Shaping a minibinder for TsaB

Our target is TsaB from Hellea sp., the dimerization subunit of the tRNA (adenosine(37)-N6)-threonylcarbamoyltransferase complex.

Here is its sequence: MFILGIDTTGDHCSAAIVNPEKTIAYNSEKIGRGHSERLPSMIAELIQGAGICIDDIKKISVCKGPGSFTGLRASLAFACGLALPNKLPVVGITSLRLWAHQVDPKGKKKIISVSDVRRGEFCWSAFFMGSELHPPITETAEAAKNSFINLKHDLLLQDQFVDVRIMARMSINLSPIEHPAKPLYSRAPDAKVSKSFMTQ

And here is our starting minibinder, 82 residues long: EDFEERKEKLADAIFDFFEEALKKIKKSGGTKEDVEQFVKIFMELYNMLEYAENDEELKEVMEKFMELKKAFKEAYGFEEEQ

A model of the two together, with the target as the first chain:
Amino acid sequence: MFILGIDTTGDHCSAAIVNPEKTIAYNSEKIGRGHSERLPSMIAELIQGAGICIDDIKKISVCKGPGSFTGLRASLAFACGLALPNKLPVVGITSLRLWAHQVDPKGKKKIISVSDVRRGEFCWSAFFMGSELHPPITETAEAAKNSFINLKHDLLLQDQFVDVRIMARMSINLSPIEHPAKPLYSRAPDAKVSKSFMTQ
Amino acid sequence: EDFEERKEKLADAIFDFFEEALKKIKKSGGTKEDVEQFVKIFMELYNMLEYAENDEELKEVMEKFMELKKAFKEAYGFEEEQ
């Protein structure tokens, strides 16, 4: 069982092929932009270098943000298009959840994950025991910092690197129904983003 | 800022269209090659968007997007009624 992990939420274009036990192929290139142009060739190179066929991929994992608005949509679109002919499951993992998992895979710490989503706003959530304690909240940086003071935590993580090898392996046990491959925000955040596009 | 907001709004609009288009291709029994070609065109459009630095370049992306929507409607006979 081979899982493809993809991330274009930041300065890197990254992809990995993993199985349940190890990383088969991995590349991460710091490119700034041009994710849409680079991503298809990077994945083709990884598949060829791994000595497998595209049809050997049975699951896709994609980071769905917060992050680069155009970058994350490029990888989500590519993943969904790649998955469509064979009806592959595509799991979308938020940057916030992934950052917490990367530093605390056993979930022993209370972690706040924060992304600077511009306009003086933070998008954040909290994690403990492998669980997201609430859906992501987008609010002013001032309001978010007041929330952090009132929420006991062991770590606060902001705008971390995405390791697609960890993400792909994490996705093995995640449902695409509960973790759909859609942008965390399908329109630019505004005062109503948490009510407009969050599951009610 | 103002430019970046318009760029993001366009990015979101293009993505929404892509999702709708994939659903229509799936319903129409589109081949693997049909999906691959559509994804390639989408990725080329997103690359243009990624590199757009001013309103004139953003307008070029918008015009290309409108051409894509028109071509898709002609190929699949589906278009939003809204």

The site centres on a helical stretch of the target from F69 to L84, mostly nonpolar apart from R73. Around it lie loops bearing the positively charged R33, R118, R119 and K182. The binder covers this surface with its first two helices.

All structures and outcomes here are model predictions, so experiments might show something different. Each step makes substitutions in the best binder so far, which we call the template.

We begin with M to Y at position 43 and Y to D at position 51, both in helix 2. This variant is predicted to be a far weaker binder than the template. Y43 keeps methionine's contacts with target S36, P40, A74 and F78 and adds a hydrogen bond to the A74 backbone. D51 trades packing against target R33 and G34 for a salt bridge to R33. Perhaps the new ring is too bulky, or the old one is missed.

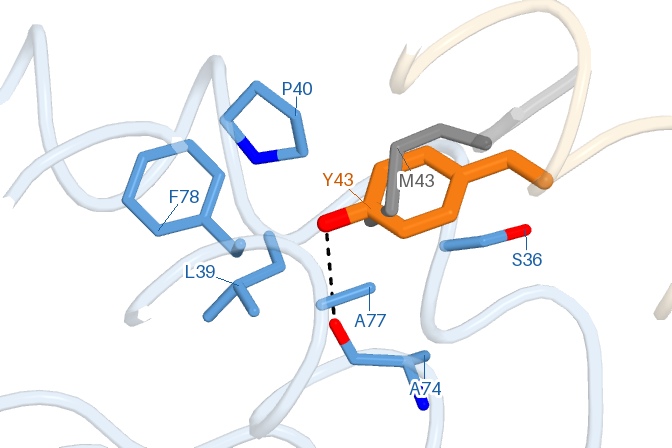
M to Y at position 43 near target S36, P40, A74 and F78, with the old side chain gray, the new one orange and target residues blue. These views use one predicted model apiece and draw its polar contacts as dashes; the text follows the consensus of the predictions, so the two can differ.

Next come E to Q at position 8 and F to T at position 18, in helix 1. For predicted binding, the pair is about neutral. Q8 stays against target F69 but, being uncharged, loses the salt bridge to R118. T18 hardly reaches target A77, where phenylalanine rested. Neither contact seems essential, and we keep the template.

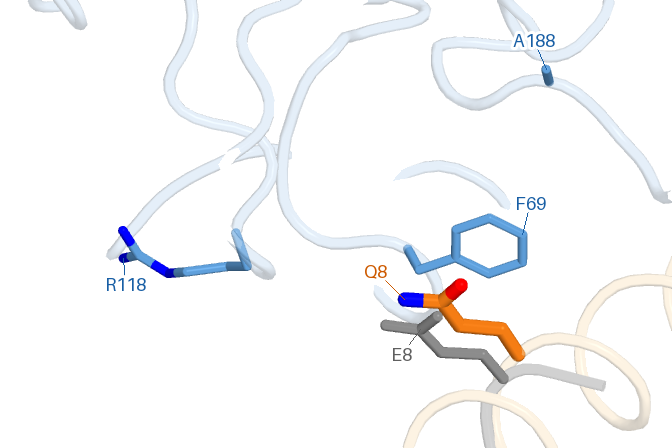
E to Q at position 8, beside target F69 and R118.

Now take A to Y at position 11 and L to E at position 49. The prediction is that these make the binder much less potent. Y11 extends beyond target F69 to T70 and R73, while E49 loses leucine's hold on T70. Crowding at a small position could be responsible, as could a charge replacing a nonpolar contact.

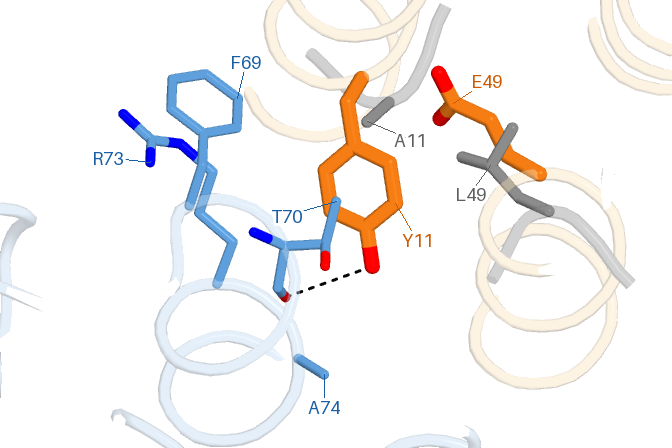
A to Y at position 11 and L to E at position 49, with target F69, T70 and R73.

With L to N at position 22 and Y to N at position 51, computed affinity falls. The leucine lay against target C80, and the tyrosine against R33 and G34. Both asparagines only graze the target, which suggests that short polar groups cover these patches poorly.

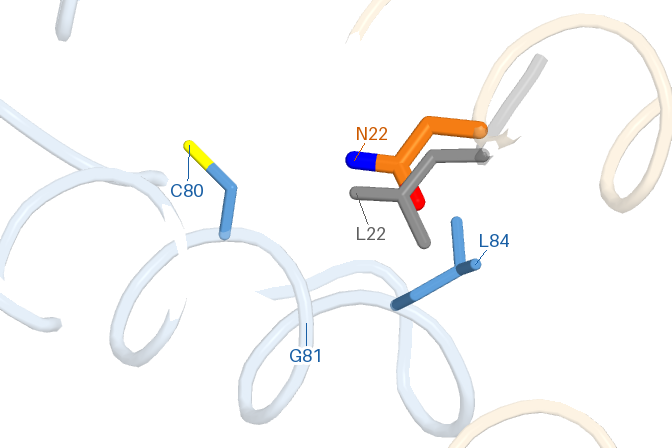
L to N at position 22, near target C80, G81 and L84.

F to Y at position 15, with Y to L at position 46, improves predicted binding, and this becomes the template. Y15 keeps phenylalanine's place among target R73, L76, A77 and P183, and L46 keeps the contacts with target R73 and A74. With the same partners before and after, the contacts don't explain the gain, and we can't credit either substitution alone.

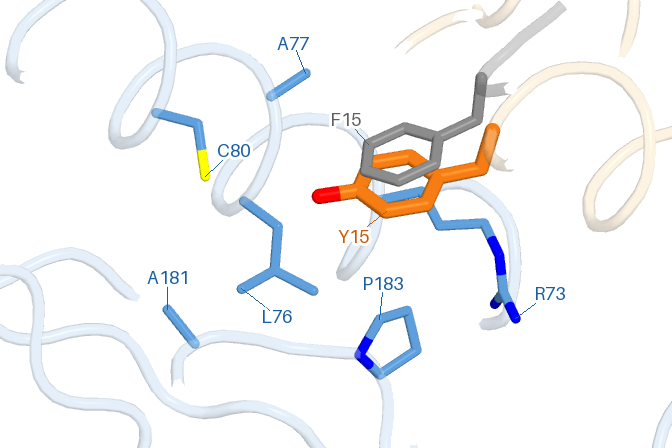
F to Y at position 15, among target R73, L76, A77 and P183.

What K to L at position 9 and E to A at position 50 do, basically, is leave modelled binding as it was. L9 gives up lysine's contact with target F197. A50 still meets target T70, but loses R33 and the hydrogen bond to the G34 backbone. Apparently the glutamate is dispensable, though we carry neither change forward.

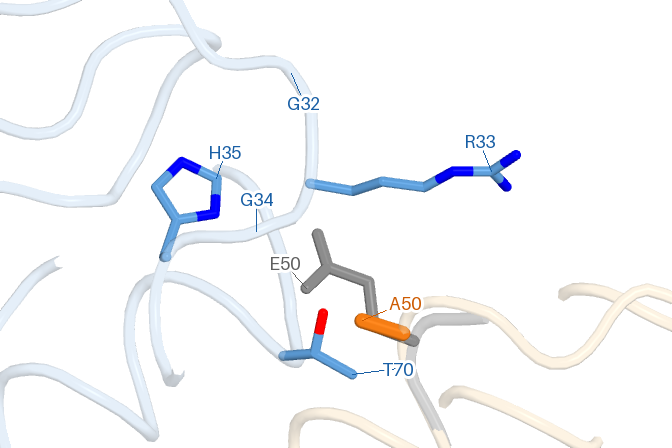
E to A at position 50, with target R33, G34 and T70.

The next step combines R to M at position 6 with Y to R at position 15. Against the template, this is expected to be much the weaker binder. R6 lay against target F197 and Y15 beside target R73, but the variant can't be placed reliably, so its contacts are unknown. Repulsion between the new arginine and target R73 is one possibility.

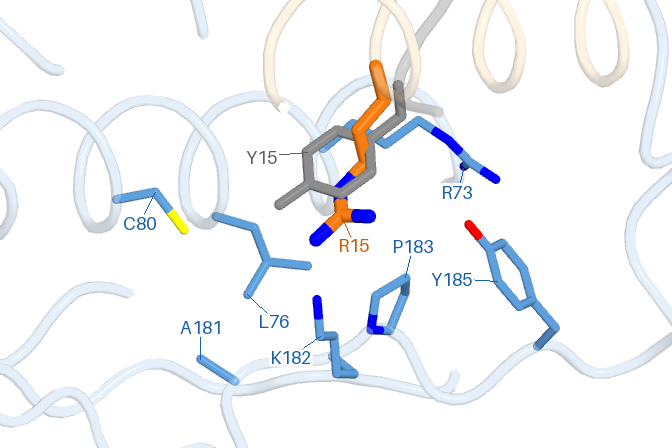
Y to R at position 15, with target R73, L76, K182 and P183.

Consider Y to E at position 15 with Y to D at position 51. For predicted binding, this is strongly detrimental. E15 forms a salt bridge with target R73 and keeps P183, but loses L76 and A77. D51 again swaps packing for a salt bridge to target R33, and the binder shifts. Charge pairing seems a poor replacement for aromatic packing here.

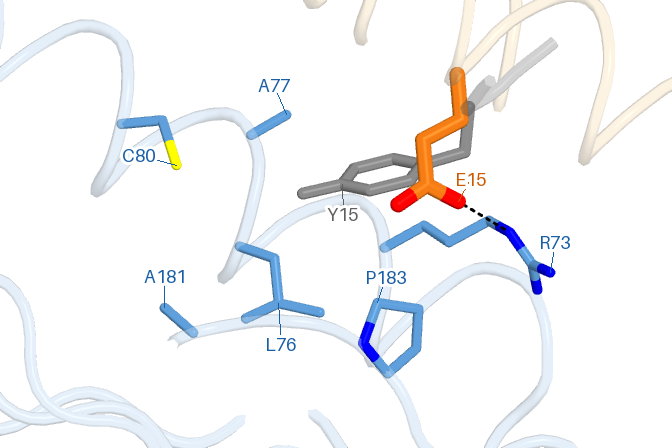
Y to E at position 15, with target R73, L76, A77 and P183.

E to Y at position 4 and R to K at position 6 leave the binder about equally potent in the prediction. Y4 loses the salt bridge to target R118, and K6 lets go of target F197. Binder E5 picks up target R119, which may compensate. The template stands.

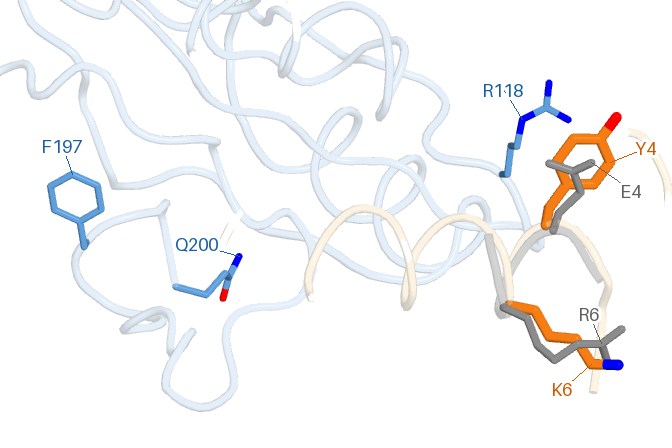
E to Y at position 4 and R to K at position 6, with target R118 and F197.

With A to G at position 11 and E to K at position 50, predicted affinity falls sharply. Position 11, already in light contact, now just brushes target F69. K50 keeps target T70 but loses R33 and G34. Alanine lost those too without harm, so we might suspect the positive charge near target R33, or glycine loosening the binder's first helix.

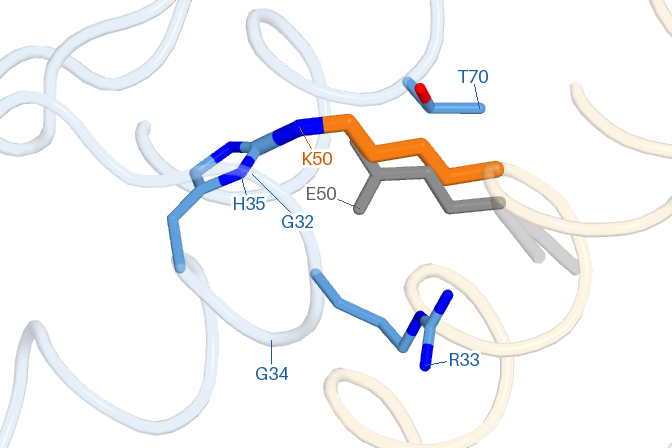
E to K at position 50, with target R33, G34 and T70.

E to D at both positions 8 and 50 has essentially no effect on computed binding. D8 retains target F69 and R118, while target R119 pairs with binder D2 and E5 instead. D50 retains target R33 and G34 and now hydrogen bonds to T70. Shorter acids seem adequate, but the template is unchanged.

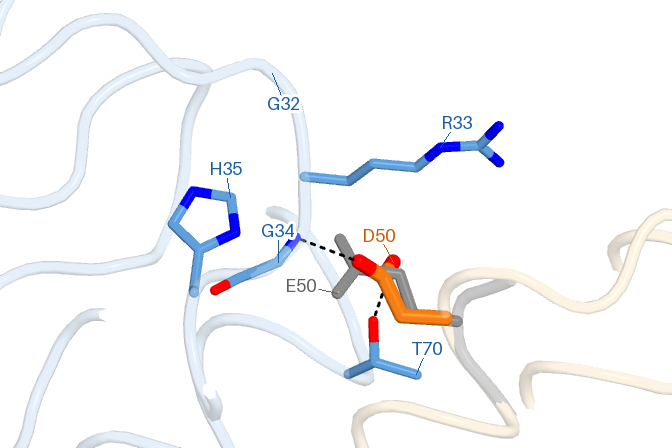
E to D at position 50, with target R33, G34 and T70.

What E to D at position 19 and L to E at position 49 do is greatly reduce predicted binding. The shorter D19 loses the salt bridge to target K182, and E49 replaces packing against target T70 with a hydrogen bond. Both variants carrying E49 fare badly, which points toward leucine there, although neither isolates it.

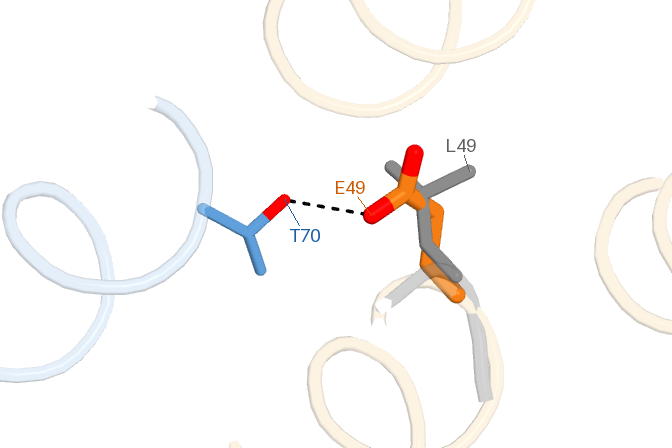
L to E at position 49, beside target T70.

Another variant carries D to A at position 16 and E to D at position 50. It is predicted to be neither stronger nor weaker, so we set it aside. A16 loses only a glancing contact with target Y185, and D50 again holds target R33, G34 and T70, which plausibly explains why little changes.

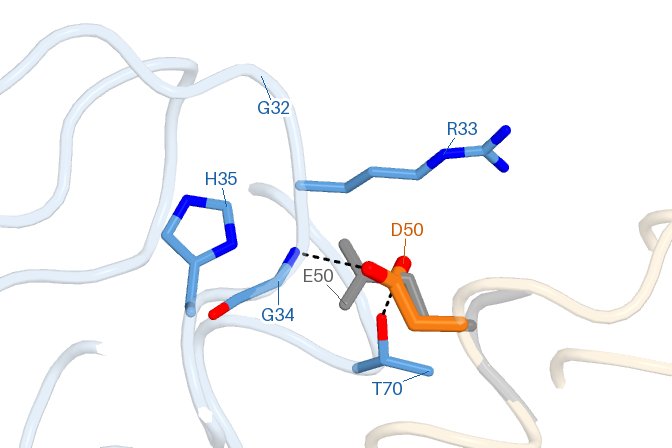
E to D at position 50, near target G32 through H35 and T70.

Then we have E to N at position 4 and E to L at position 19. For modelled binding, they are detrimental. Salt bridges to target R118 and K182 give way to faint contacts with R119 and C80. Since losing binder E4 was tolerated earlier, E19 looks like the more important acid.

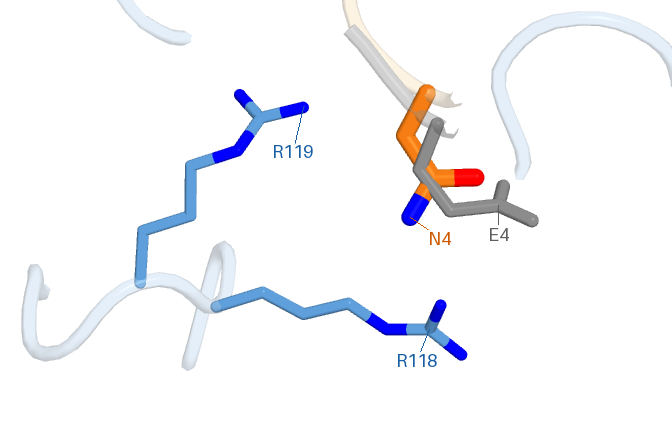
E to N at position 4, with target R118 and R119.

R to K at position 6, with M to Q at position 62 in helix 3, is expected to leave the binder about as potent as the template, which we keep. Both positions lose target F197, and position 62 also loses M198. The target's tail seems to contribute little.

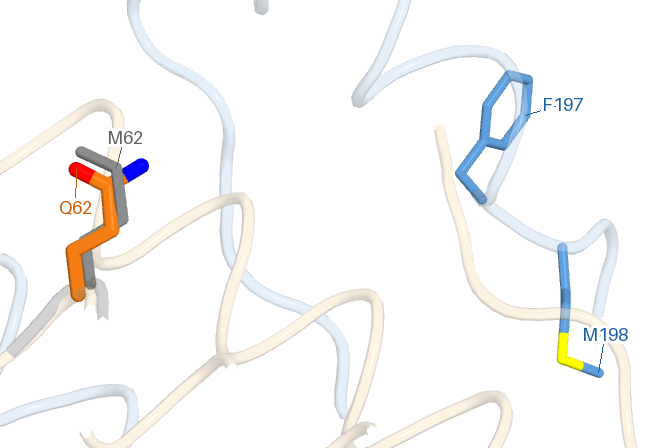
M to Q at position 62, with target F197 and M198.

With V to I at position 35 and M to L at position 43, predicted affinity rises, and we have a new template. The larger I35 keeps target G81 and L84 and also reaches P85. L43 loses target F78 but retains S36, P40 and A74. A closer nonpolar fit along helix 2 is plausible, from either substitution or both.

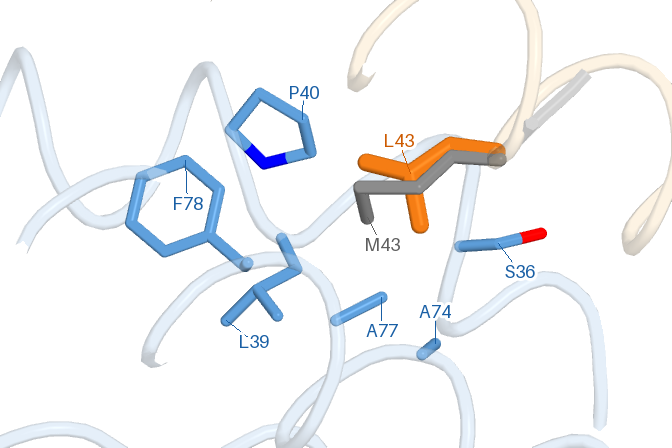
M to L at position 43, with target S36, P40, A74 and F78.

D to I at position 2, with E to W at position 50, greatly weakens predicted binding. I2 loses only a marginal contact with target R119. W50 leaves target R33 and G34 to lie against T70 and G71, and binder E53 loses its salt bridge to R33. The large ring may be disturbing this edge of the interface.

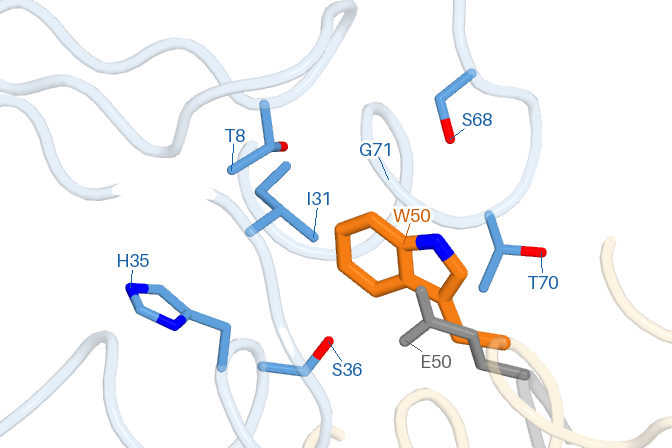
E to W at position 50, with target H35, T70 and G71.

The best design overall therefore carries F to Y at position 15, V to I at position 35, M to L at position 43 and Y to L at position 46.

Here is its sequence: EDFEERKEKLADAIYDFFEEALKKIKKSGGTKEDIEQFVKIFLELLNMLEYAENDEELKEVMEKFMELKKAFKEAYGFEEEQ

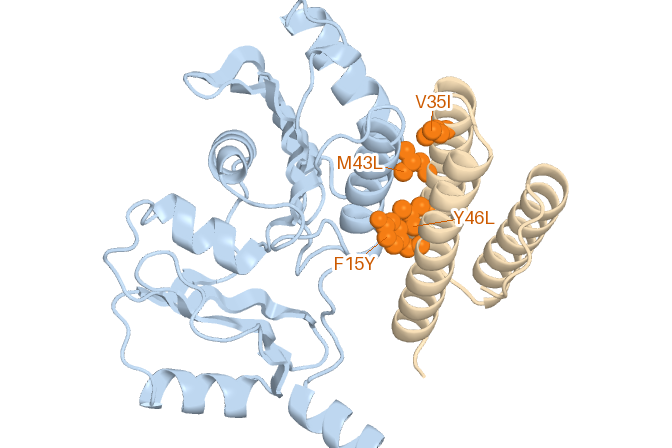
The final complex, with the target pale blue, the binder pale orange and side chains that differ from the start as orange spheres.

So what does this target want? Bearing in mind that the substitutions came in pairs, the predictions favor a nonpolar core. That means an aromatic ring at binder position 15 against target R73, L76, A77 and P183, isoleucine at 35, and leucines at 22, 43, 46 and 49 along the target's central stretch. Around that core they favor alanine at 11, a glutamate at 19 that reaches target K182, and tyrosine at 51 against target R33 and G34.

Binder position 50 accepts either acid or alanine, and positions 4, 6, 8, 9, 16, 18 and 62 show some latitude. The predictions argue against charge at 15 or 49, tyrosine or glycine at 11, tyrosine at 43, lysine or tryptophan at 50, and short polar side chains at 22 or 51, even where the change offers a new salt bridge or hydrogen bond.